User: What surface of the target does this nanobody cover? The target is a TonB C-terminal domain-containing protein from the Klebsiella/Raoultella group.

Target: MKIPIILLAVALAGCSARPVNTIKFPDRAYQYGVYGTVHVQYDVSNDGRIENIVVNDDDEGFFTKQIVNDMKHWRLEKGHPKKAQKLIVAFERDRVRAKGGFLEN

Starting nanobody: DVQLVESGGGLVQPGGSLRLSCAASGRSFSSYSVGWFRQAPGKAREFVVAITSRGRTRDAVSLEGRFTISRDNAKNTVYLQINSLRPEDTAVYYCASGRKLRLRGLLREDPYHYWGQGTLVTVSS

Backbone model:
Amino acid sequence: MKIPIILLAVALAGCSARPVNTIKFPDRAYQYGVYGTVHVQYDVSNDGRIENIVVNDDDEGFFTKQIVNDMKHWRLEKGHPKKAQKLIVAFERDRVRAKGGFLEN
Amino acid sequence: DVQLVESGGGLVQPGGSLRLSCAASGRSFSSYSVGWFRQAPGKAREFVVAITSRGRTRDAVSLEGRFTISRDNAKNTVYLQINSLRPEDTAVYYCASGRKLRLRGLLREDPYHYWGQGTLVTVSS
């Protein structure tokens, strides 16, 4: 049984699913059948939070709001600040996958 | 100033797969968006799938993800992979290009200024 968007929504829709570092497929992109790869740059604070999220290759805005909203809920190990980290997020029909970063999809 | 030639059409059985190619000539292929459209006998031409110059894609949601587009800028070629073929996919498939089209405008024919002559795909058992 393959309902990947439903599986992501269930895992991420729970109010108490805070410890999972995920990015969901945006509803509008799914409704419009829009896919592609987005490059994200970000910092990690000393508190293990994501800061200074930059997306420069999504000028039509199909993915950026979802990325920013989801990454603000990420929680990483405290005491390991990092600058200019790179995440490449591929929004595919049946999944969201990534290279780099701390994405747990 | 872009010429497009489709290839790869033919007779296939239901449930099969087929890959179409759209070879482009002329300059600056990497700056063009490419779309695939199809026209079944007696019907209006309809949008299938497109890819922007930056590699983003949009498909016709009603086709249930059976149509996948990719591009190879080094070869000036765009591919259409068609999976799980059905008799209703029988049509002439056209590739078309337009300069730096937006994702929101990929479904409309007007922005595509260059069109190939089409390749016939026939799906029958």

Advisor: It covers the end of a helix and the following strand, around target Tyr32 to Val38, and an acidic loop from Asp57 to Phe63. The binder's CDR2 lies along the strand, while its CDR3 meets the loop at target Glu60. Numbering is sequential along each chain, not by an antibody scheme. All structures and outcomes here come from computational prediction, with no assay behind them. Each design is compared with the best so far, called the template.

User: What does Arg102Ser do? This CDR3 arginine rests against target Glu60 and forms a salt bridge with it.

Advisor: Predicted affinity decreases, so the starting sequence remains the template. Serine hardly reaches Glu60. It is short and neutral, and losing the charge pair probably explains the drop, though neighboring contacts also shift.

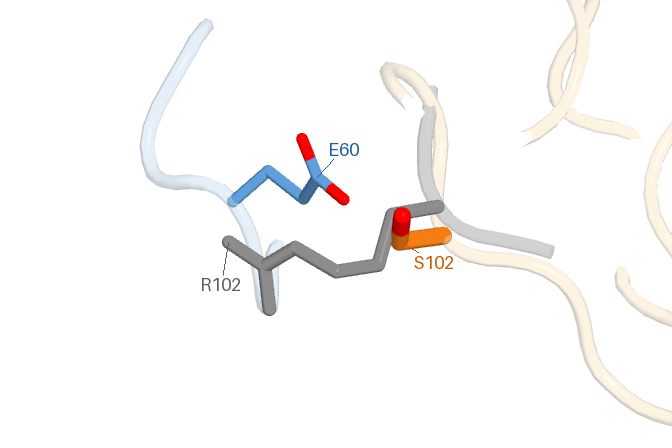
Arg102Ser beside target Glu60, with the old side chain gray, the new one orange and the target blue. Here and below, any dashes link polar atoms that lie close in one sampled model; some don't hold up in repeat predictions, and the text doesn't count them.

User: And Asp59Trp? Binder Asp59 makes a backbone hydrogen bond with target Gly33 and a salt bridge with target Arg93.

Advisor: This is a far poorer predicted binder. It cannot be placed reliably on the target, so its contacts are unknown. Replacing a small acid with a bulky neutral ring plausibly costs the pairing with Arg93.

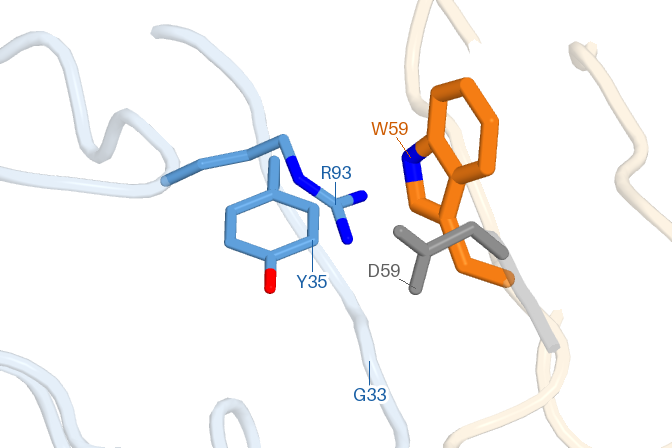
Asp59Trp with target Gly33, Tyr35 and Arg93.

User: What about Leu103Val? The leucine sits against target Val34, Glu60 and Phe62, and its backbone hydrogen-bonds to Glu60.

Advisor: Predicted affinity increases, and this design becomes the template. Valine keeps the same contacts, while binder Arg56 gives up target Gly36 and its salt bridge to Asp57 and now touches Val34 and Phe63. The smaller hydrophobic side chain may let the loops settle better, but its own contacts do not explain the gain.

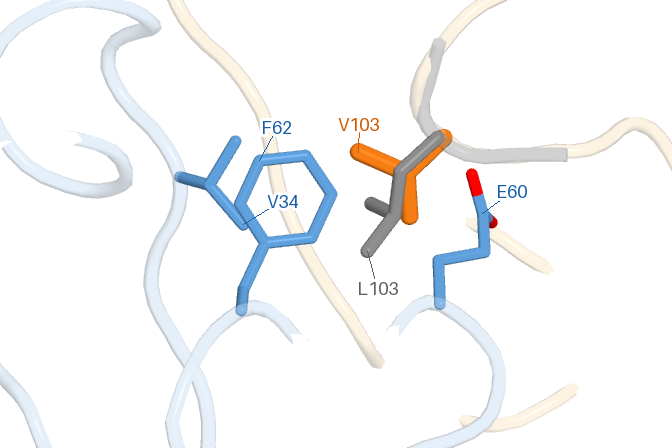
Leu103Val among target Val34, Glu60 and Phe62.

User: Binder Thr57 pairs backbone to backbone with target Tyr35. How does Thr57Ala fare?

Advisor: It is expected to reduce affinity sharply. Alanine keeps the hydrogen bond and also touches Tyr35. Nearby, binder Arg56 loses its salt bridge to target Asp58, and binder Arg54 gains a bond to the backbone of target Asn56. Threonine branches at its beta carbon, which favors an extended backbone, so alanine may hold this strand pairing less firmly.

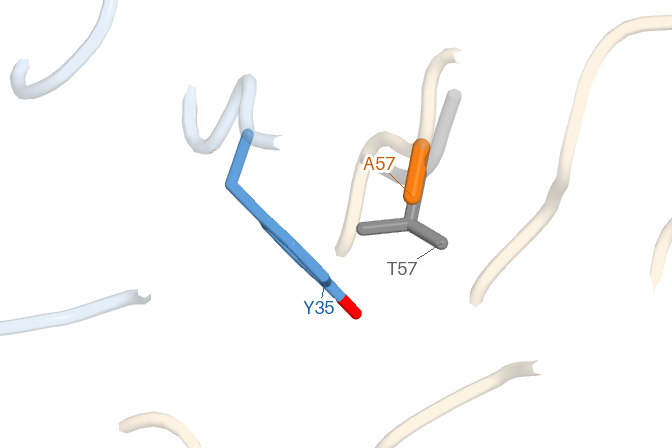
Thr57Ala next to target Tyr35.

User: What happens with Arg56Phe? In the template, this arginine touches target Val34 and Phe63, hydrogen-bonds to the backbones of Thr37 and Asp57, and pairs with Asp58.

Advisor: The result is a better predicted binder, so Phe56 joins Val103 in the template. The ring lies against target Gly36, Val38 and Phe63. Glycine has no side chain and leaves room for a flat ring, and covering this nonpolar patch apparently outweighs the lost polar bonds.

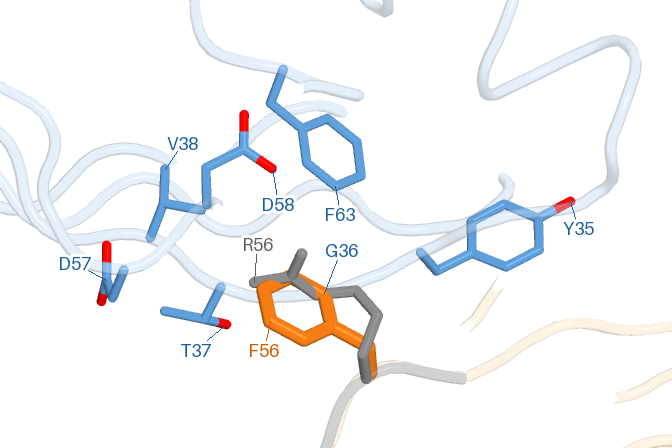
Arg56Phe with target Gly36, Thr37, Val38, Asp57, Asp58 and Phe63.

User: And Arg54Lys? Binder Arg54 now only grazes target Asp57 and Asp59.

Advisor: Predicted affinity is about the same, and the template keeps arginine. Lysine forms a salt bridge with target Asp59, but it seems to add little, perhaps because water competes for charges at the interface's edge.

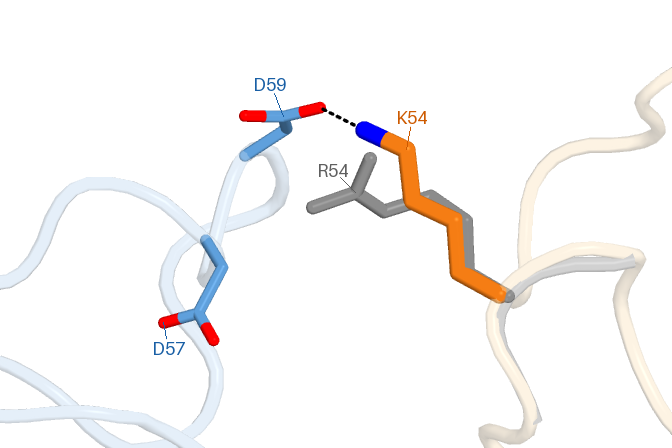
Arg54Lys near target Asp57 and Asp59.

User: How about Thr57Ile, at the threonine whose backbone bonds to target Tyr35?

Advisor: It is a comparable predicted binder and is not carried forward. Isoleucine preserves the bond and adds contact with Tyr35. It is beta-branched but has no hydroxyl, which suggests that threonine's shape matters more than its polarity.

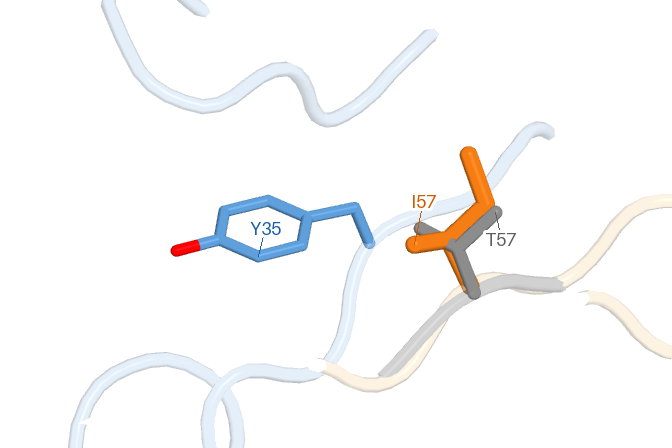
Thr57Ile beside target Tyr35.

User: Binder Val103 touches target Val34, Glu60 and Phe62, with a backbone bond to Glu60. What does Val103Tyr do?

Advisor: This substitution is expected to reduce affinity. Tyrosine still touches Glu60 and Phe62 and hydrogen-bonds to target Arg28, but loses Val34 and the backbone bond. Binder Arg104 also loses hydrogen bonds and packing with Glu60. The large ring probably nudges CDR3 out of position.

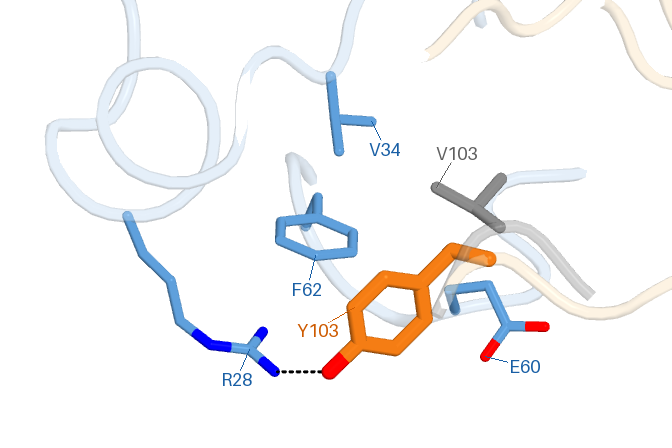
Val103Tyr with target Arg28, Val34, Glu60 and Phe62.

User: What of Phe56His, changing the ring that covers target Gly36, Val38 and Phe63?

Advisor: Predicted affinity decreases. Histidine retains Gly36 and Phe63 and bonds to the backbone of target Thr37, but no longer reaches Val38. As with arginine, a polar bond here seems worth less than hydrophobic coverage.

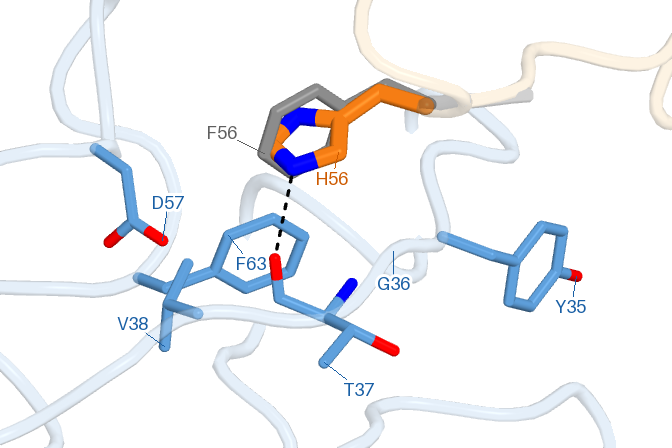
Phe56His with target Gly36, Thr37, Val38 and Phe63.

User: How does Thr57Ala fare with Phe56 in the template? The threonine still pairs with the backbone of target Tyr35.

Advisor: It gives a poorer predicted binder, though the drop is smaller than before. The backbone bond survives, while binder Arg104 loses its packing against target Glu60. The local contacts do not explain the loss, but weaker strand preference remains a plausible cause.

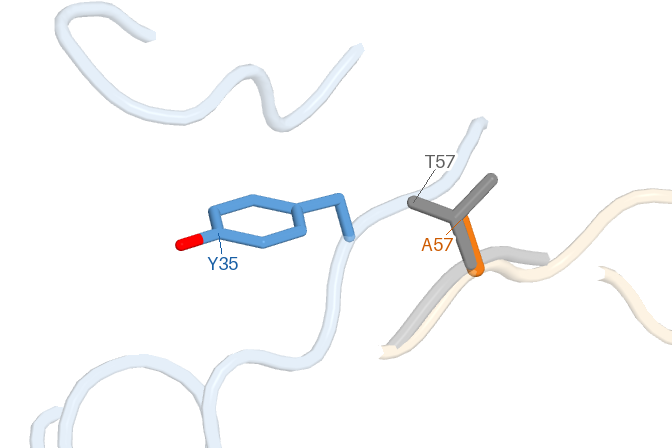
Thr57Ala and target Tyr35.

User: And Thr57Val, at that same backbone pairing with target Tyr35?

Advisor: Predicted affinity holds steady, so threonine stays. Valine maintains the bond and leans against Tyr35. It has nearly the shape of threonine, supporting the idea that beta branching is what counts.

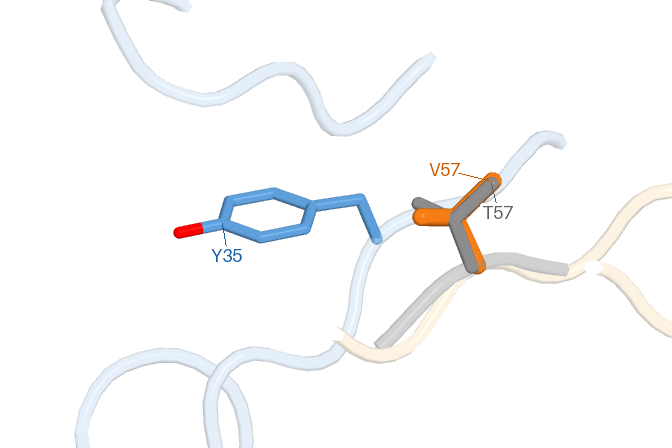
Thr57Val alongside target Tyr35.

User: What does Arg54Met do, given the arginine's faint contact with target Asp57 and Asp59?

Advisor: Affinity is expected to be essentially unchanged, and the template stands. Methionine makes no lasting contact with the target. Since arginine, lysine and a neutral residue fare alike, this position probably contributes little.

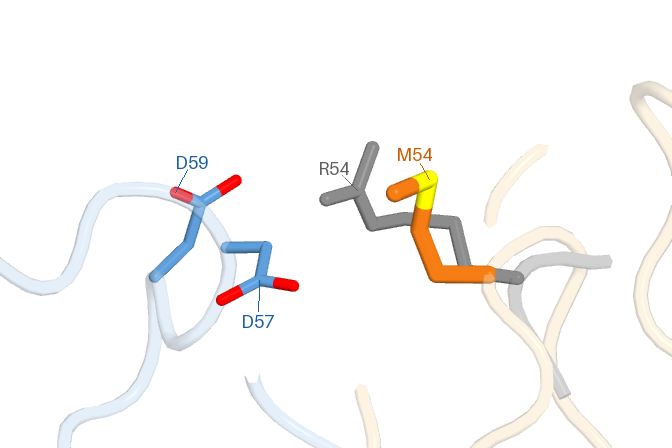
Arg54Met near target Asp57 and Asp59.

User: What about Asp59Trp on the current template? The binder's aspartate still bonds to target Gly33 and pairs with Arg93.

Advisor: Predicted affinity decreases steeply. This time tryptophan is modelled keeping the Gly33 backbone bond and touching target Tyr35, but the salt bridge is gone. Aromatic contact apparently cannot replace the charge pair, and bulk may add to the cost.

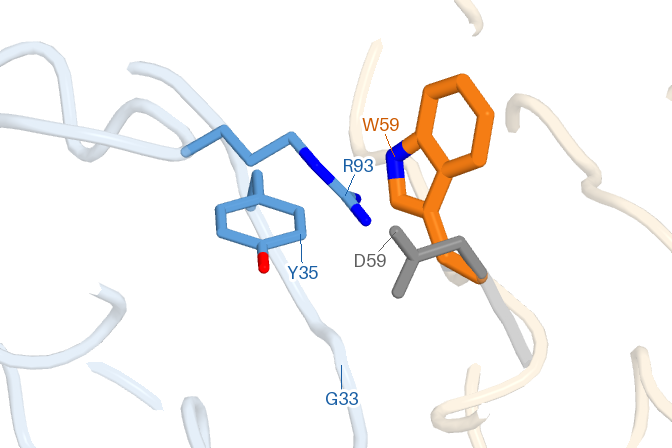
Asp59Trp among target Gly33, Tyr35 and Arg93.

User: And Val103Lys, replacing the valine that sits against target Val34, Glu60 and Phe62?

Advisor: That design is a poorer predicted binder. Lysine keeps the backbone bond and the contacts with Glu60 and Phe62, and even adds a salt bridge to Glu60, but it loses Val34. Despite the nearby acid, this site seems to prefer a compact nonpolar group.

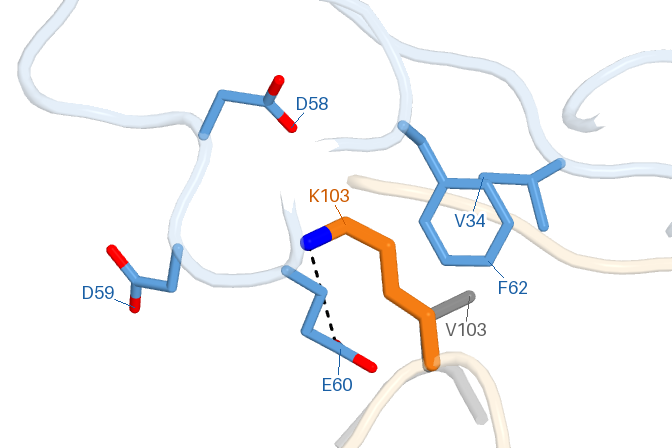
Val103Lys with target Val34, Asp58, Asp59, Glu60 and Phe62.

User: How does Asp59Glu do, at the binder aspartate that links to target Gly33 and Arg93?

Advisor: There is no appreciable change in predicted affinity, and aspartate is retained. Glutamate preserves both interactions and also touches target Tyr35. Set beside tryptophan, it suggests that negative charge matters more than exact length.

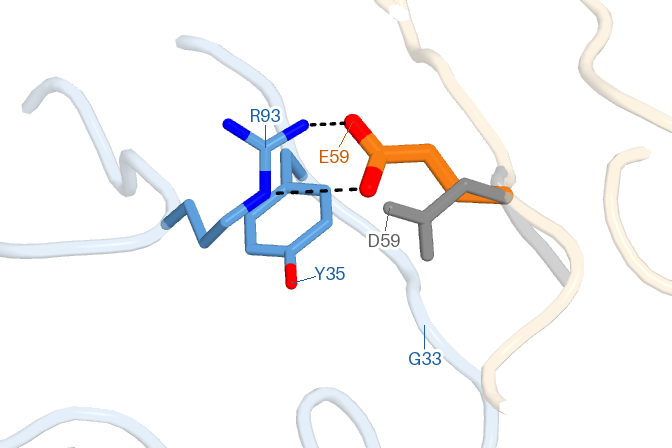
Asp59Glu with target Gly33, Tyr35 and Arg93.

User: What follows from Val103Arg, where valine meets target Val34, Glu60 and Phe62?

Advisor: It is expected to reduce affinity greatly. No dependable binding arrangement emerges, so there are no contacts to interpret. A long, charged side chain presumably fits badly where leucine, tyrosine and lysine all trail valine.

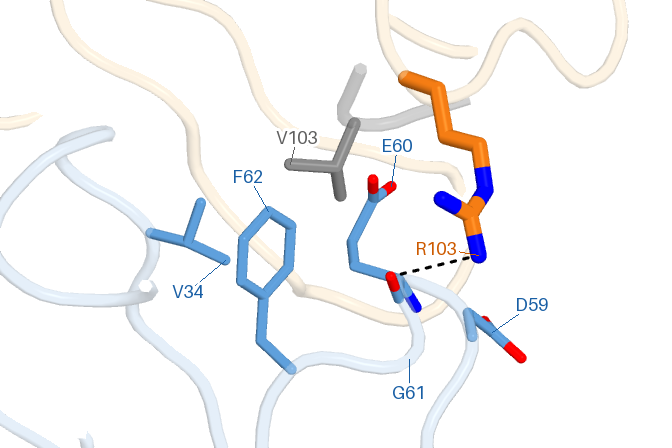
Val103Arg with target Val34, Asp59, Glu60, Gly61 and Phe62.

User: Binder Arg58 hydrogen-bonds to the backbone of target Tyr32 and lies against Tyr32 and Val34. What about Arg58Gly?

Advisor: It makes a much poorer predicted binder. Glycine merely brushes target Gly33, and binder Arg104 loses its salt bridge, a hydrogen bond and packing with target Glu60. Arg58 probably anchors the binder at the helix end and helps seat CDR3, and glycine's flexibility may also loosen CDR2.

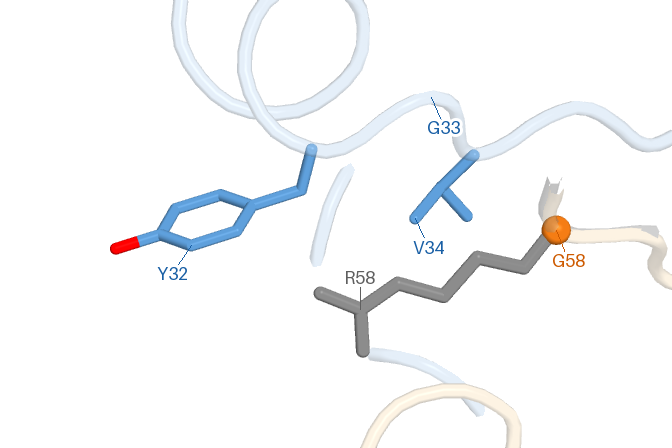
Arg58Gly beside target Tyr32, Gly33 and Val34.

User: And Thr57Tyr, at the backbone pairing with target Tyr35?

Advisor: Predicted affinity decreases. Tyrosine keeps the bond and contacts Tyr35, and binder Asp59 gains packing and a hydrogen bond there too. These added contacts do not explain the decline, but tyrosine, like alanine, lacks beta branching.

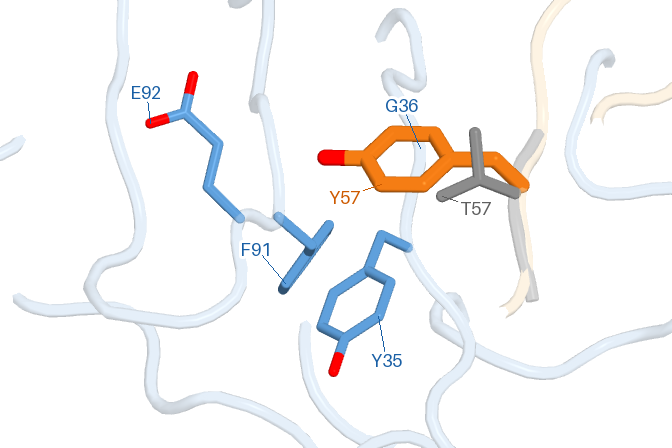
Thr57Tyr with target Tyr35, Gly36, Phe91 and Glu92.

User: Which design is best overall?

Advisor: The one carrying Leu103Val and Arg56Phe. It is a far better predicted binder than the start, and its interface is modelled with confidence.

Final nanobody: DVQLVESGGGLVQPGGSLRLSCAASGRSFSSYSVGWFRQAPGKAREFVVAITSRGFTRDAVSLEGRFTISRDNAKNTVYLQINSLRPEDTAVYYCASGRKLRVRGLLREDPYHYWGQGTLVTVSS

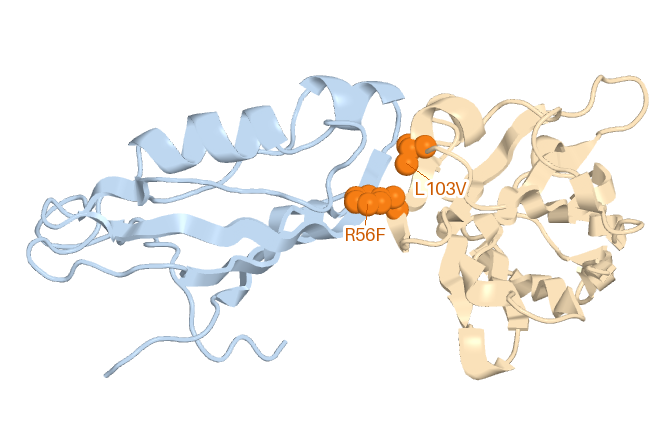
The whole final complex, with the target pale blue, the binder pale orange and the side chains from Arg56Phe and Leu103Val as orange spheres.

User: What does this target want from a binder?

Advisor: The predictions favor well-fitted hydrophobic groups alongside backbone pairing and specific salt bridges. In CDR2, that means phenylalanine at 56 over target Gly36, Val38 and Phe63, and a beta-branched residue at 57 beside target Tyr35. They also favor arginine at 58 against target Tyr32 and Val34, and either acid at 59 for target Arg93.

In CDR3, they favor compact valine at 103 against target Val34 and Phe62, and arginine over serine at 102 beside target Glu60. Binder Arg104 also engages Glu60, although no substitution tests it. Binder position 54 appears tolerant.

They disfavor polar side chains at 56, alanine or tyrosine at 57, glycine at 58, tryptophan at 59, and large or positively charged residues at 103, even when these add a hydrogen bond or salt bridge.